Engineer: What is the target?

Analyst: It is aspartyl-tRNA synthetase from Paracoccaceae, possibly just one domain of it. The site combines exposed strands with their neighbouring loops.

Engineer: The target sequence is: MPRYVSLKGKEGNARRGPGLTHRIDWVFVRAGMPLRITGEYEHWRRIEDAEGAGGWVHFALLSGVRSAQVVVDLAEFHDRPEDDSVVSFKAEKDVIGWIQECAPDWCRLSIDGEKGWVRKTALWGVDPGEIVE

The starting design, a 94-residue minibinder, is: DEEEEEIEREIEAIKRKIKELKAKLKAQKEIEELRREAAALLEEGGGGAPEVKVIKSPRLYDLQLQLYKNSKILKQLKRKLRRVRKKRKKKKNQ

Computed backbone of the complex, before any changes:
């Protein structure tokens, strides 16, 4: 059931329940932010963000394209998925990147034209051990 | 009556969210100030800019935008409440 998706576009409304008649609790404001699906009813999905905030959104607001969010103060991105490899660039907390691929303990992300490998422990948006190709 | 009470509850929930966002915004501004101070100390010490590019956090901008949008929702709810109260008053006078 739980799987990760990304927010399509700049914003979306999360509601207390599945349907347009349920009041809006929350407005997403970050294009491409990773979201975890925790429930499903017809065309509606229950989602949550990296802080655990969530609600129900229409599936049209969601993309299957995978992203991840930096959750440490400063993450190091390497040219290889190895601790002793060269750090190519760094990213501060809450930066969002597009997942290019994931090995068991590392993901390669694309951020503002930069690509690099980062430990999954620095990310939200991917499960431990999950392979993404 | 029930409609009025529900709108009042929604207003209180959004007010709590706005308070939370303001607190997060204050905390993030302090973080950004500390980062600027640390960067200035590195330049003073002759180290200069970092060896590699650092992609900066979008959090300050994101919090400001969230606060703005939630403030608009609050205004909309307050207008809705006034309309509901006006209908109730008109109905009472009939």
């Amino acid at each position: 059931m739980p799987r990760y998706v990304s927010l399509k576009g700049k914003e979306g409304n999360a509601r207390r329940g599945p349907g347009l008649t349920h009041r809006i609790d929350w407005v997403f404001v970050r294009a491409g932010m990773p979201l975890r699906i925790t429930g499903e009813y017809e065309h509606w999905r229950r989602i949550e963000d990296a802080e655990g905030a969530g609600g129900w959104v229409h599936f049209a607001l969601l993309s299957g394209v995978r992203s991840a969010q930096v959750v440490v103060d400063l993450a190091e991105f390497h040219d290889r998925p190895e601790d002793d490899s060269v750090v190519s660039f760094k990213a501060e907390k809450d930066v969002i990147g597009w997942i290019q691929e994931c090995a068991p303990d590392w993901c390669r992300l694309s951020i503002d034209g930069e690509k690099g490998w980062v430990r999954k422990t620095a990310l939200w948006g991917v499960d431990p051990g999950e392979i993404v190709e | 009556d029930e409609e009025e009470e529900e709108i009042e509850r929604e207003i209180e929930a959004i007010k709590r969210k706005i308070k939370e966002l303001k607190a997060k915004l204050k905390a993030q501004k302090e973080i950004e100030e500390l980062r600027r101070e640390a960067a200035a100390l590195l330049e003073e010490g002759g180290g200069g800019a970092p060896e590699v590019k650092v992609i900066k956090s979008p959090r300050l901008y994101d919090l400001q935008l969230q606060l703005y949008k939630n403030s608009k929702i609050l205004k909309q709810l307050k207008r809705k409440l006034r309309r509901v109260r006006k209908k109730r008053k008109k109905k009472k006078n009939q």

How do they meet?

Analyst: The loop between the binder's two helices pairs with the target backbone at K90 and E92, while the helices reach target R23, V29, R30 and E51. All structures and outcomes here are model predictions, with no experimental testing. Each step mutates the template, meaning the best design so far, and is compared with it.

Engineer: What does V52P/I55F do in the binder's loop?

Analyst: V52 lies along target V87 through K90, and I55 rests against target F89, A91, V95 and I111. Predicted binding is about the same, so the template stays. F55 extends to target D112 and E114, but P52 keeps only F89, and binder K53 loses its salt bridge to E114. Gains and losses may cancel.

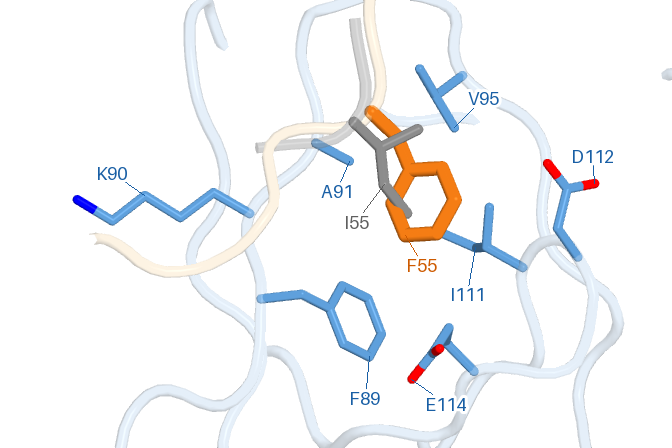
I55F near target F89, A91, V95 and I111, with the old side chain gray, the new one orange and target residues blue. Dashes in these pictures mark polar contacts in a single prediction; only those that persist from model to model count as bonds in the text.

Engineer: And E10D/R35G/Q66A?

Analyst: In the first helix, E10 touches target R23 and R35 forms a salt bridge with target E92. In the second, Q66 meets target V29. Predicted affinity is lower, and the mutations are dropped. D10 gains a salt bridge to R23, but G35 and A66 make no lasting contact, which probably outweighs it.

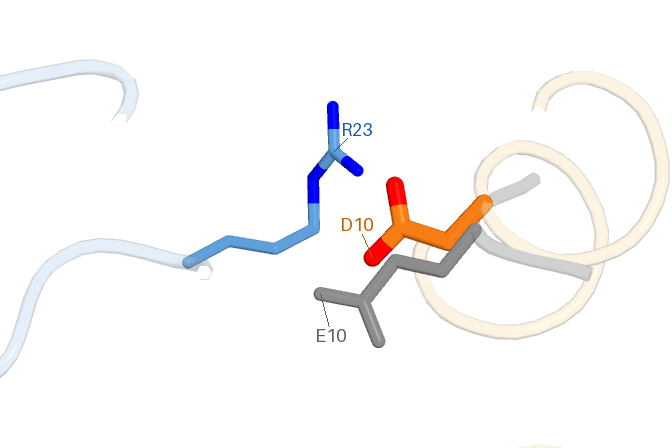
E10D beside target R23.

Engineer: What about R35N/R59K?

Analyst: R35 pairs with target E92, and R59, in the second helix, with target E51 and D94. The modelled interaction gets weaker, so the template stands. N35 lets go, K59 only grazes D94, and binder K24 loses its bridge to E51. The loss of several charge pairs is the likely cause.

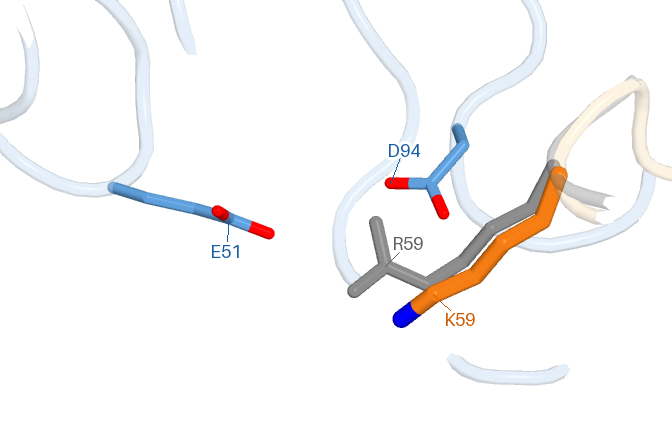
R59K with target E51 and D94.

Engineer: How does K17Q/R35Q/K53Q fare?

Analyst: K17, in the first helix, brushes target W26, and R35 bridges to target E92. K53 has a backbone hydrogen bond to target K90 and a salt bridge to target E114. This variant is predicted to bind more weakly and is set aside. Q17 bonds to the backbone of target D25 and Q53 keeps its backbone bond, but both salt bridges disappear. Neutral glutamine seems a poor substitute beside these acids.

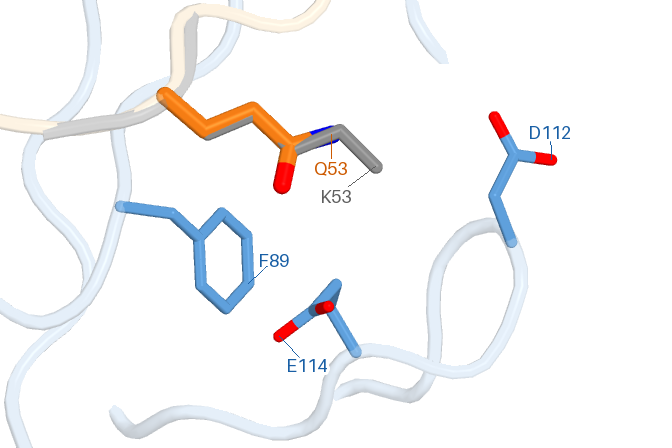
K53Q near target F89, D112 and E114.

Engineer: What happens with E6D/V54I/S57G?

Analyst: E6, in the first helix, hardly meets target R23. In the loop, V54 leans on target E92, and S57 hydrogen-bonds to E92 and the backbone of target K93. Predicted binding is far weaker, and nothing is kept. No reliable bound structure emerges, so contacts cannot explain it. Glycine might loosen the loop where it enters the second helix.

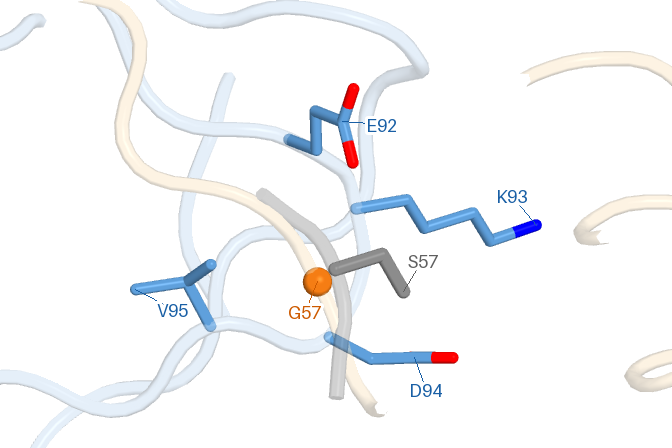
S57G beside target E92, K93, D94 and V95.

Engineer: And K53D/I55V?

Analyst: K53 pairs with target E114, while I55 covers the hydrophobic patch around target F89 and V95. Predicted affinity is much lower, leaving the template unchanged. Again the binder's placement is uncertain. Aspartate could repel E114, and the smaller valine could leave the patch underfilled.

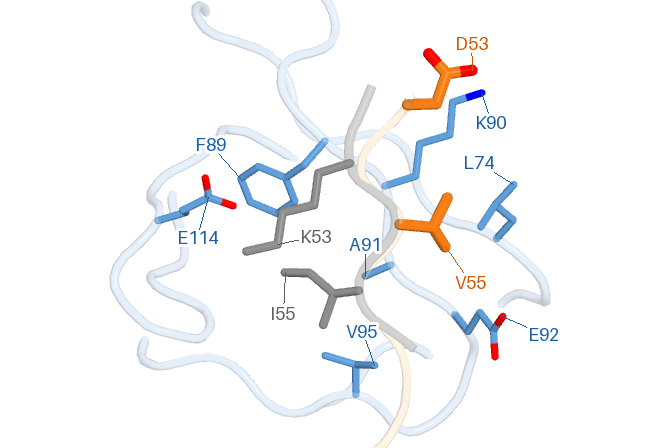
I55V and K53D with target F89, K90, A91, V95 and E114.

Engineer: What does K17R/A39R/R59K give?

Analyst: K17 skims target W26, A39 in the first helix has no stable partner, and R59 bridges to target E51 and D94. Predicted binding is stronger, and this becomes the template. R17 lies against W26, and R39 just reaches target E92. K59 keeps the E51 bridge and still touches D94, though binder K56 loses its bridge to E92. Arginine's flat, charged end suits an aromatic ring, which may help, but no mutation is isolated.

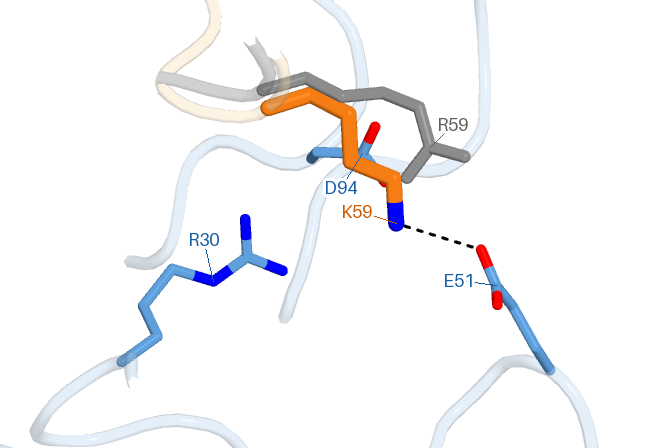
R59K among target R30, E51 and D94.

Engineer: From there, what about V52Q/S57R/P58K?

Analyst: V52 lines the target strand, S57 bonds to target E92 and K93, and P58, starting the second helix, sits against target R30, D94 and V95. The modelled interaction gets far weaker, so these are discarded. Without a dependable structure, the reason is a guess: long, positive side chains may crowd this junction and repel R30.

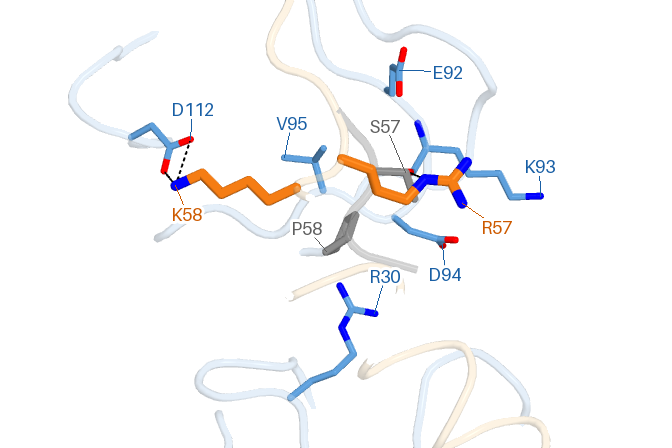
S57R and P58K near target R30, E92, K93, D94 and V95.

Engineer: And R35I/V52T/P58V?

Analyst: R35 now bridges to target D73 and E92. V52 spans target V87 through K90, and P58 meets target R30, D94 and V95. Predicted affinity is lower, and the template holds. I35 loses both acids, T52 retains only F89 and K90, and V58 scarcely reaches R30. Contact thins at all three positions, so any could be responsible.

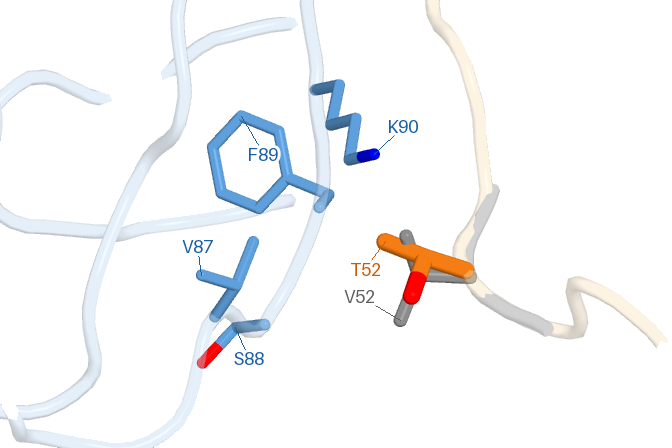
V52T along target V87, S88, F89 and K90.

Engineer: How about K24L/I55F/P58E?

Analyst: K24, in the first helix, pairs with target E51. I55 occupies the hydrophobic patch, and P58 rests on target R30, D94 and V95. The design is predicted to bind more weakly and is not carried forward. F55 again adds target D112 and E114, but L24 and E58 have no stable partners. Those losses probably dominate, and glutamate near D94 may be repelled.

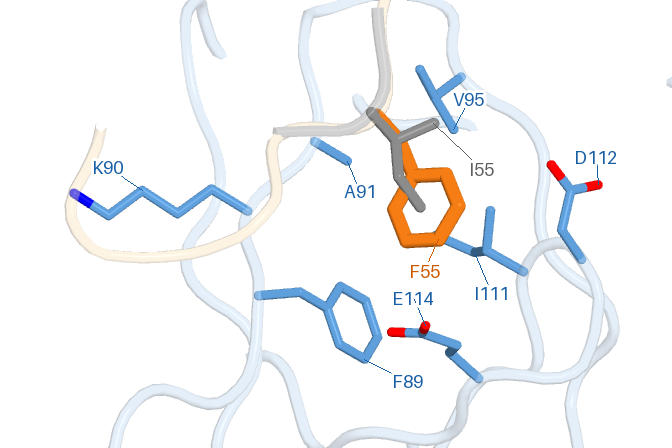
I55F with target F89, V95, I111, D112 and E114.

Engineer: What does A13D/I55F do?

Analyst: A13, in the first helix, is only just in reach of target R23, and I55 contacts target F89, A91, V95 and I111. The modelled interaction gets stronger, making this the template. D13 forms salt bridges with target R16 and R23, and F55 spreads to target D112 and E114. Binder Q66 also gains target W26 and a hydrogen bond to the backbone of target V27. An acid between two arginines is a plausible gain, though the ring may contribute too.

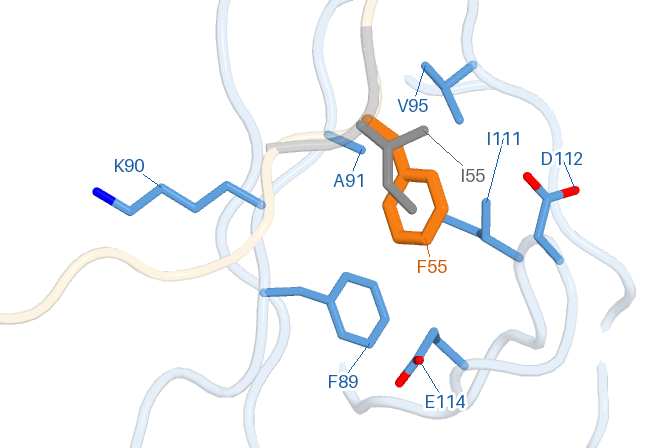
I55F against target F89, A91, V95, I111, D112 and E114.

Engineer: And E10N/R17E/F55Y on that template?

Analyst: E10 touches target R23. R17 rests on target W26 and holds target D25 by a salt bridge and a bond to its backbone. F55 covers the hydrophobic patch. Predicted binding is weaker, so the template remains. N10 still meets R23, and Y55 adds hydrogen bonds to target E114 and the I111 backbone, but E17 makes little contact. Placing an acid beside D25 is the likeliest cost.

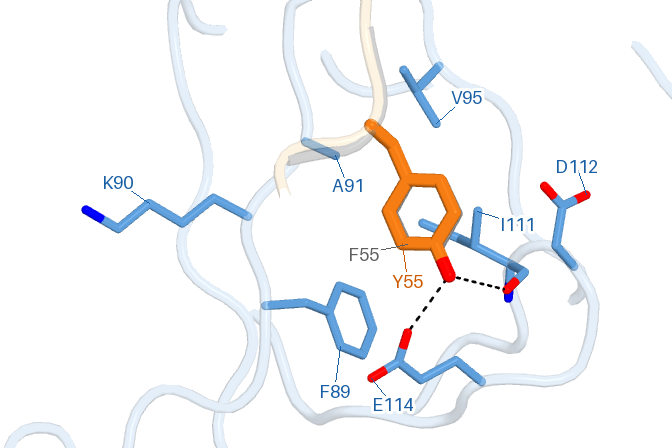
F55Y near target F89, V95, I111 and E114.

Engineer: What about R35N/P58Q/Q66M?

Analyst: R35 pairs with target D73 and E92, and P58 contacts target D94 and V95. Q66 touches target W26 and V29 and bonds to the V27 backbone. Predicted affinity is lower, and none is retained. N35 disengages, Q58 trades its partners for a hydrogen bond to target R30, and M66 keeps only V29. Methionine cannot replace the amide's hydrogen bond, which may add to the other losses.

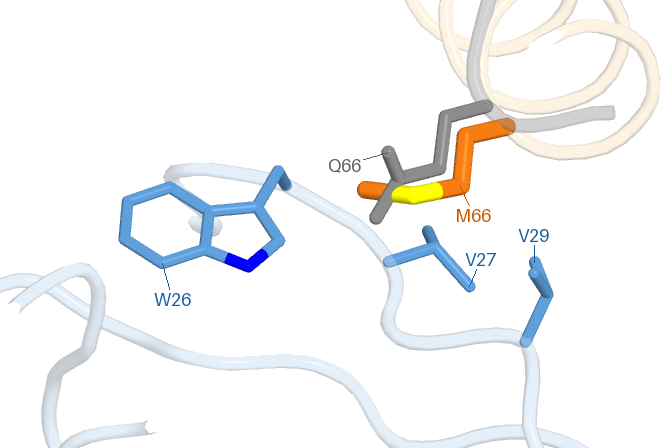
Q66M beside target W26, V27 and V29.

Engineer: How does V52N/K53Q/F55R turn out?

Analyst: V52 lies on target S88 through K90, K53 bonds to the K90 backbone, and F55 sits by target F89. The modelled interaction gets weaker, and the template is unchanged. Q53 preserves the backbone bond and R55 bridges to target D112 and E114, but neither N52 nor R55 contacts F89. The new charge pairs apparently do not repay the lost hydrophobic contact.

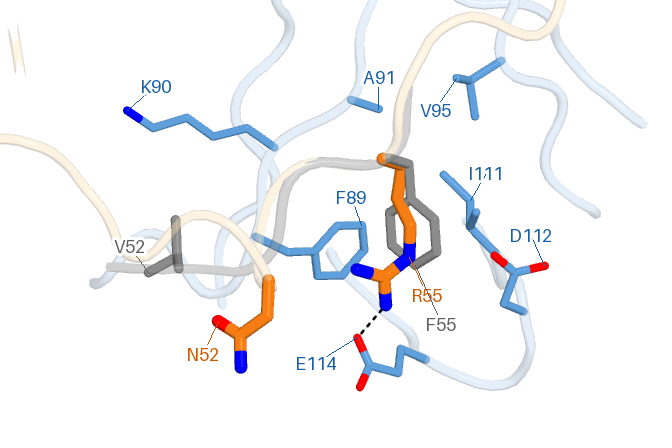
F55R and V52N near target F89, K90, D112 and E114.

Engineer: And R9T/G46N/L77A?

Analyst: R9 and G46 are in the first helix and L77 is in the second, none in steady contact with the target. This design is predicted to bind more tightly and becomes the template. T9 brushes target R23, while N46 and A77 stay unengaged. Elsewhere, binder R17 bonds to the backbone of target I24, and binder I73 settles against I24. The direct contacts explain little, though removing a positive charge near R23 might help.

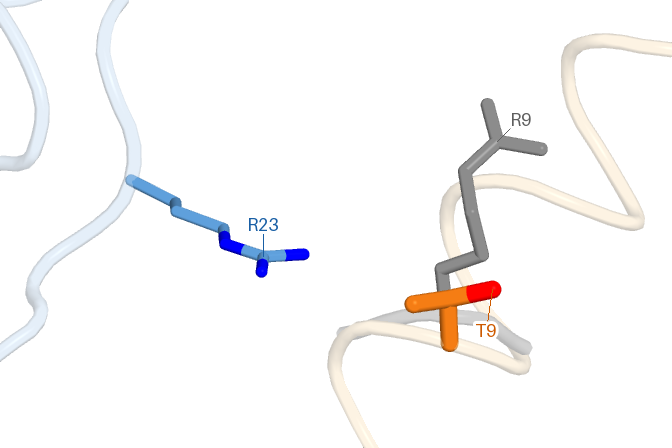
R9T beside target R23.

Engineer: What does F55W/Q66V do?

Analyst: F55 covers the patch from target F89 to E114, and Q66 engages target W26, V27 and V29. Predicted binding is weaker, so both are dropped. W55 reaches the same residues as phenylalanine, V66 keeps only V29, and binder R17 loses its bond to target I24. The larger ring finds no new partner, and losing glutamine's hydrogen bond probably hurts.

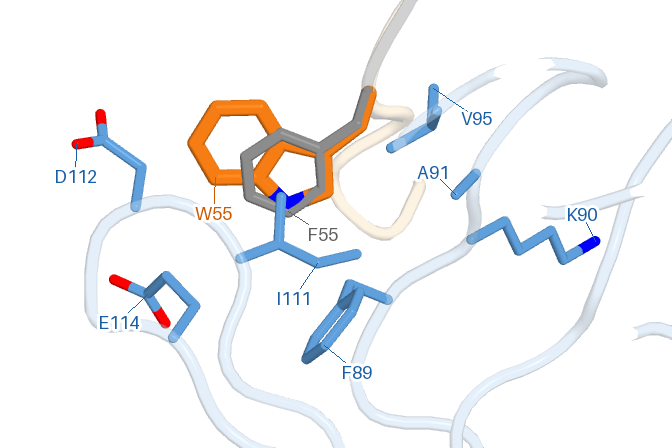
F55W with target F89, A91, V95, I111, D112 and E114.

Engineer: Which design is best overall?

Analyst: It carries R9T/A13D/K17R/A39R/G46N/I55F/R59K/L77A. Its predicted affinity is far higher than the starting design's, and its interface is modelled with confidence.

The sequence is: DEEEEEIETEIEDIKRRIKELKAKLKAQKEIEELRREARALLEEGNGGAPEVKVFKSPKLYDLQLQLYKNSKILKQAKRKLRRVRKKRKKKKNQ

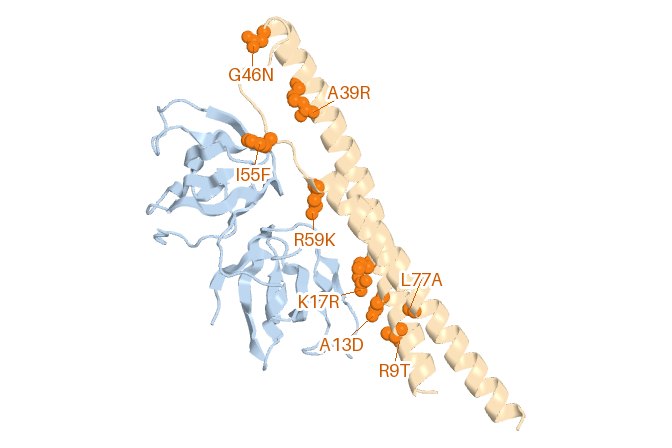
The whole final complex, with the target pale blue, the binder pale orange and side chains that differ from the start as orange spheres.

Engineer: So what does this target want from a binder?

Analyst: Since mutations always come in groups, each preference is an inference. The predictions favor a loop whose backbone pairs with target K90 and E92, with valine at binder position 52 and a large hydrophobic side chain at 55 over target F89, A91, V95 and I111. Phenylalanine fits there, though it is no guarantee of a gain. Binder S57 and P58 are best left alone.

Around that loop, they favor matching charges: binder D13 for target R16 and R23, R17 for target D25 and W26, K24 and K59 for target E51, and R35 and R39 for target E92. Binder Q66 supplies an amide for the target V27 backbone.

They weigh against replacing binder R35 with a neutral residue, putting acids at binder positions 17, 53 or 58, and trading hydrophobic contact with target F89 for polar side chains.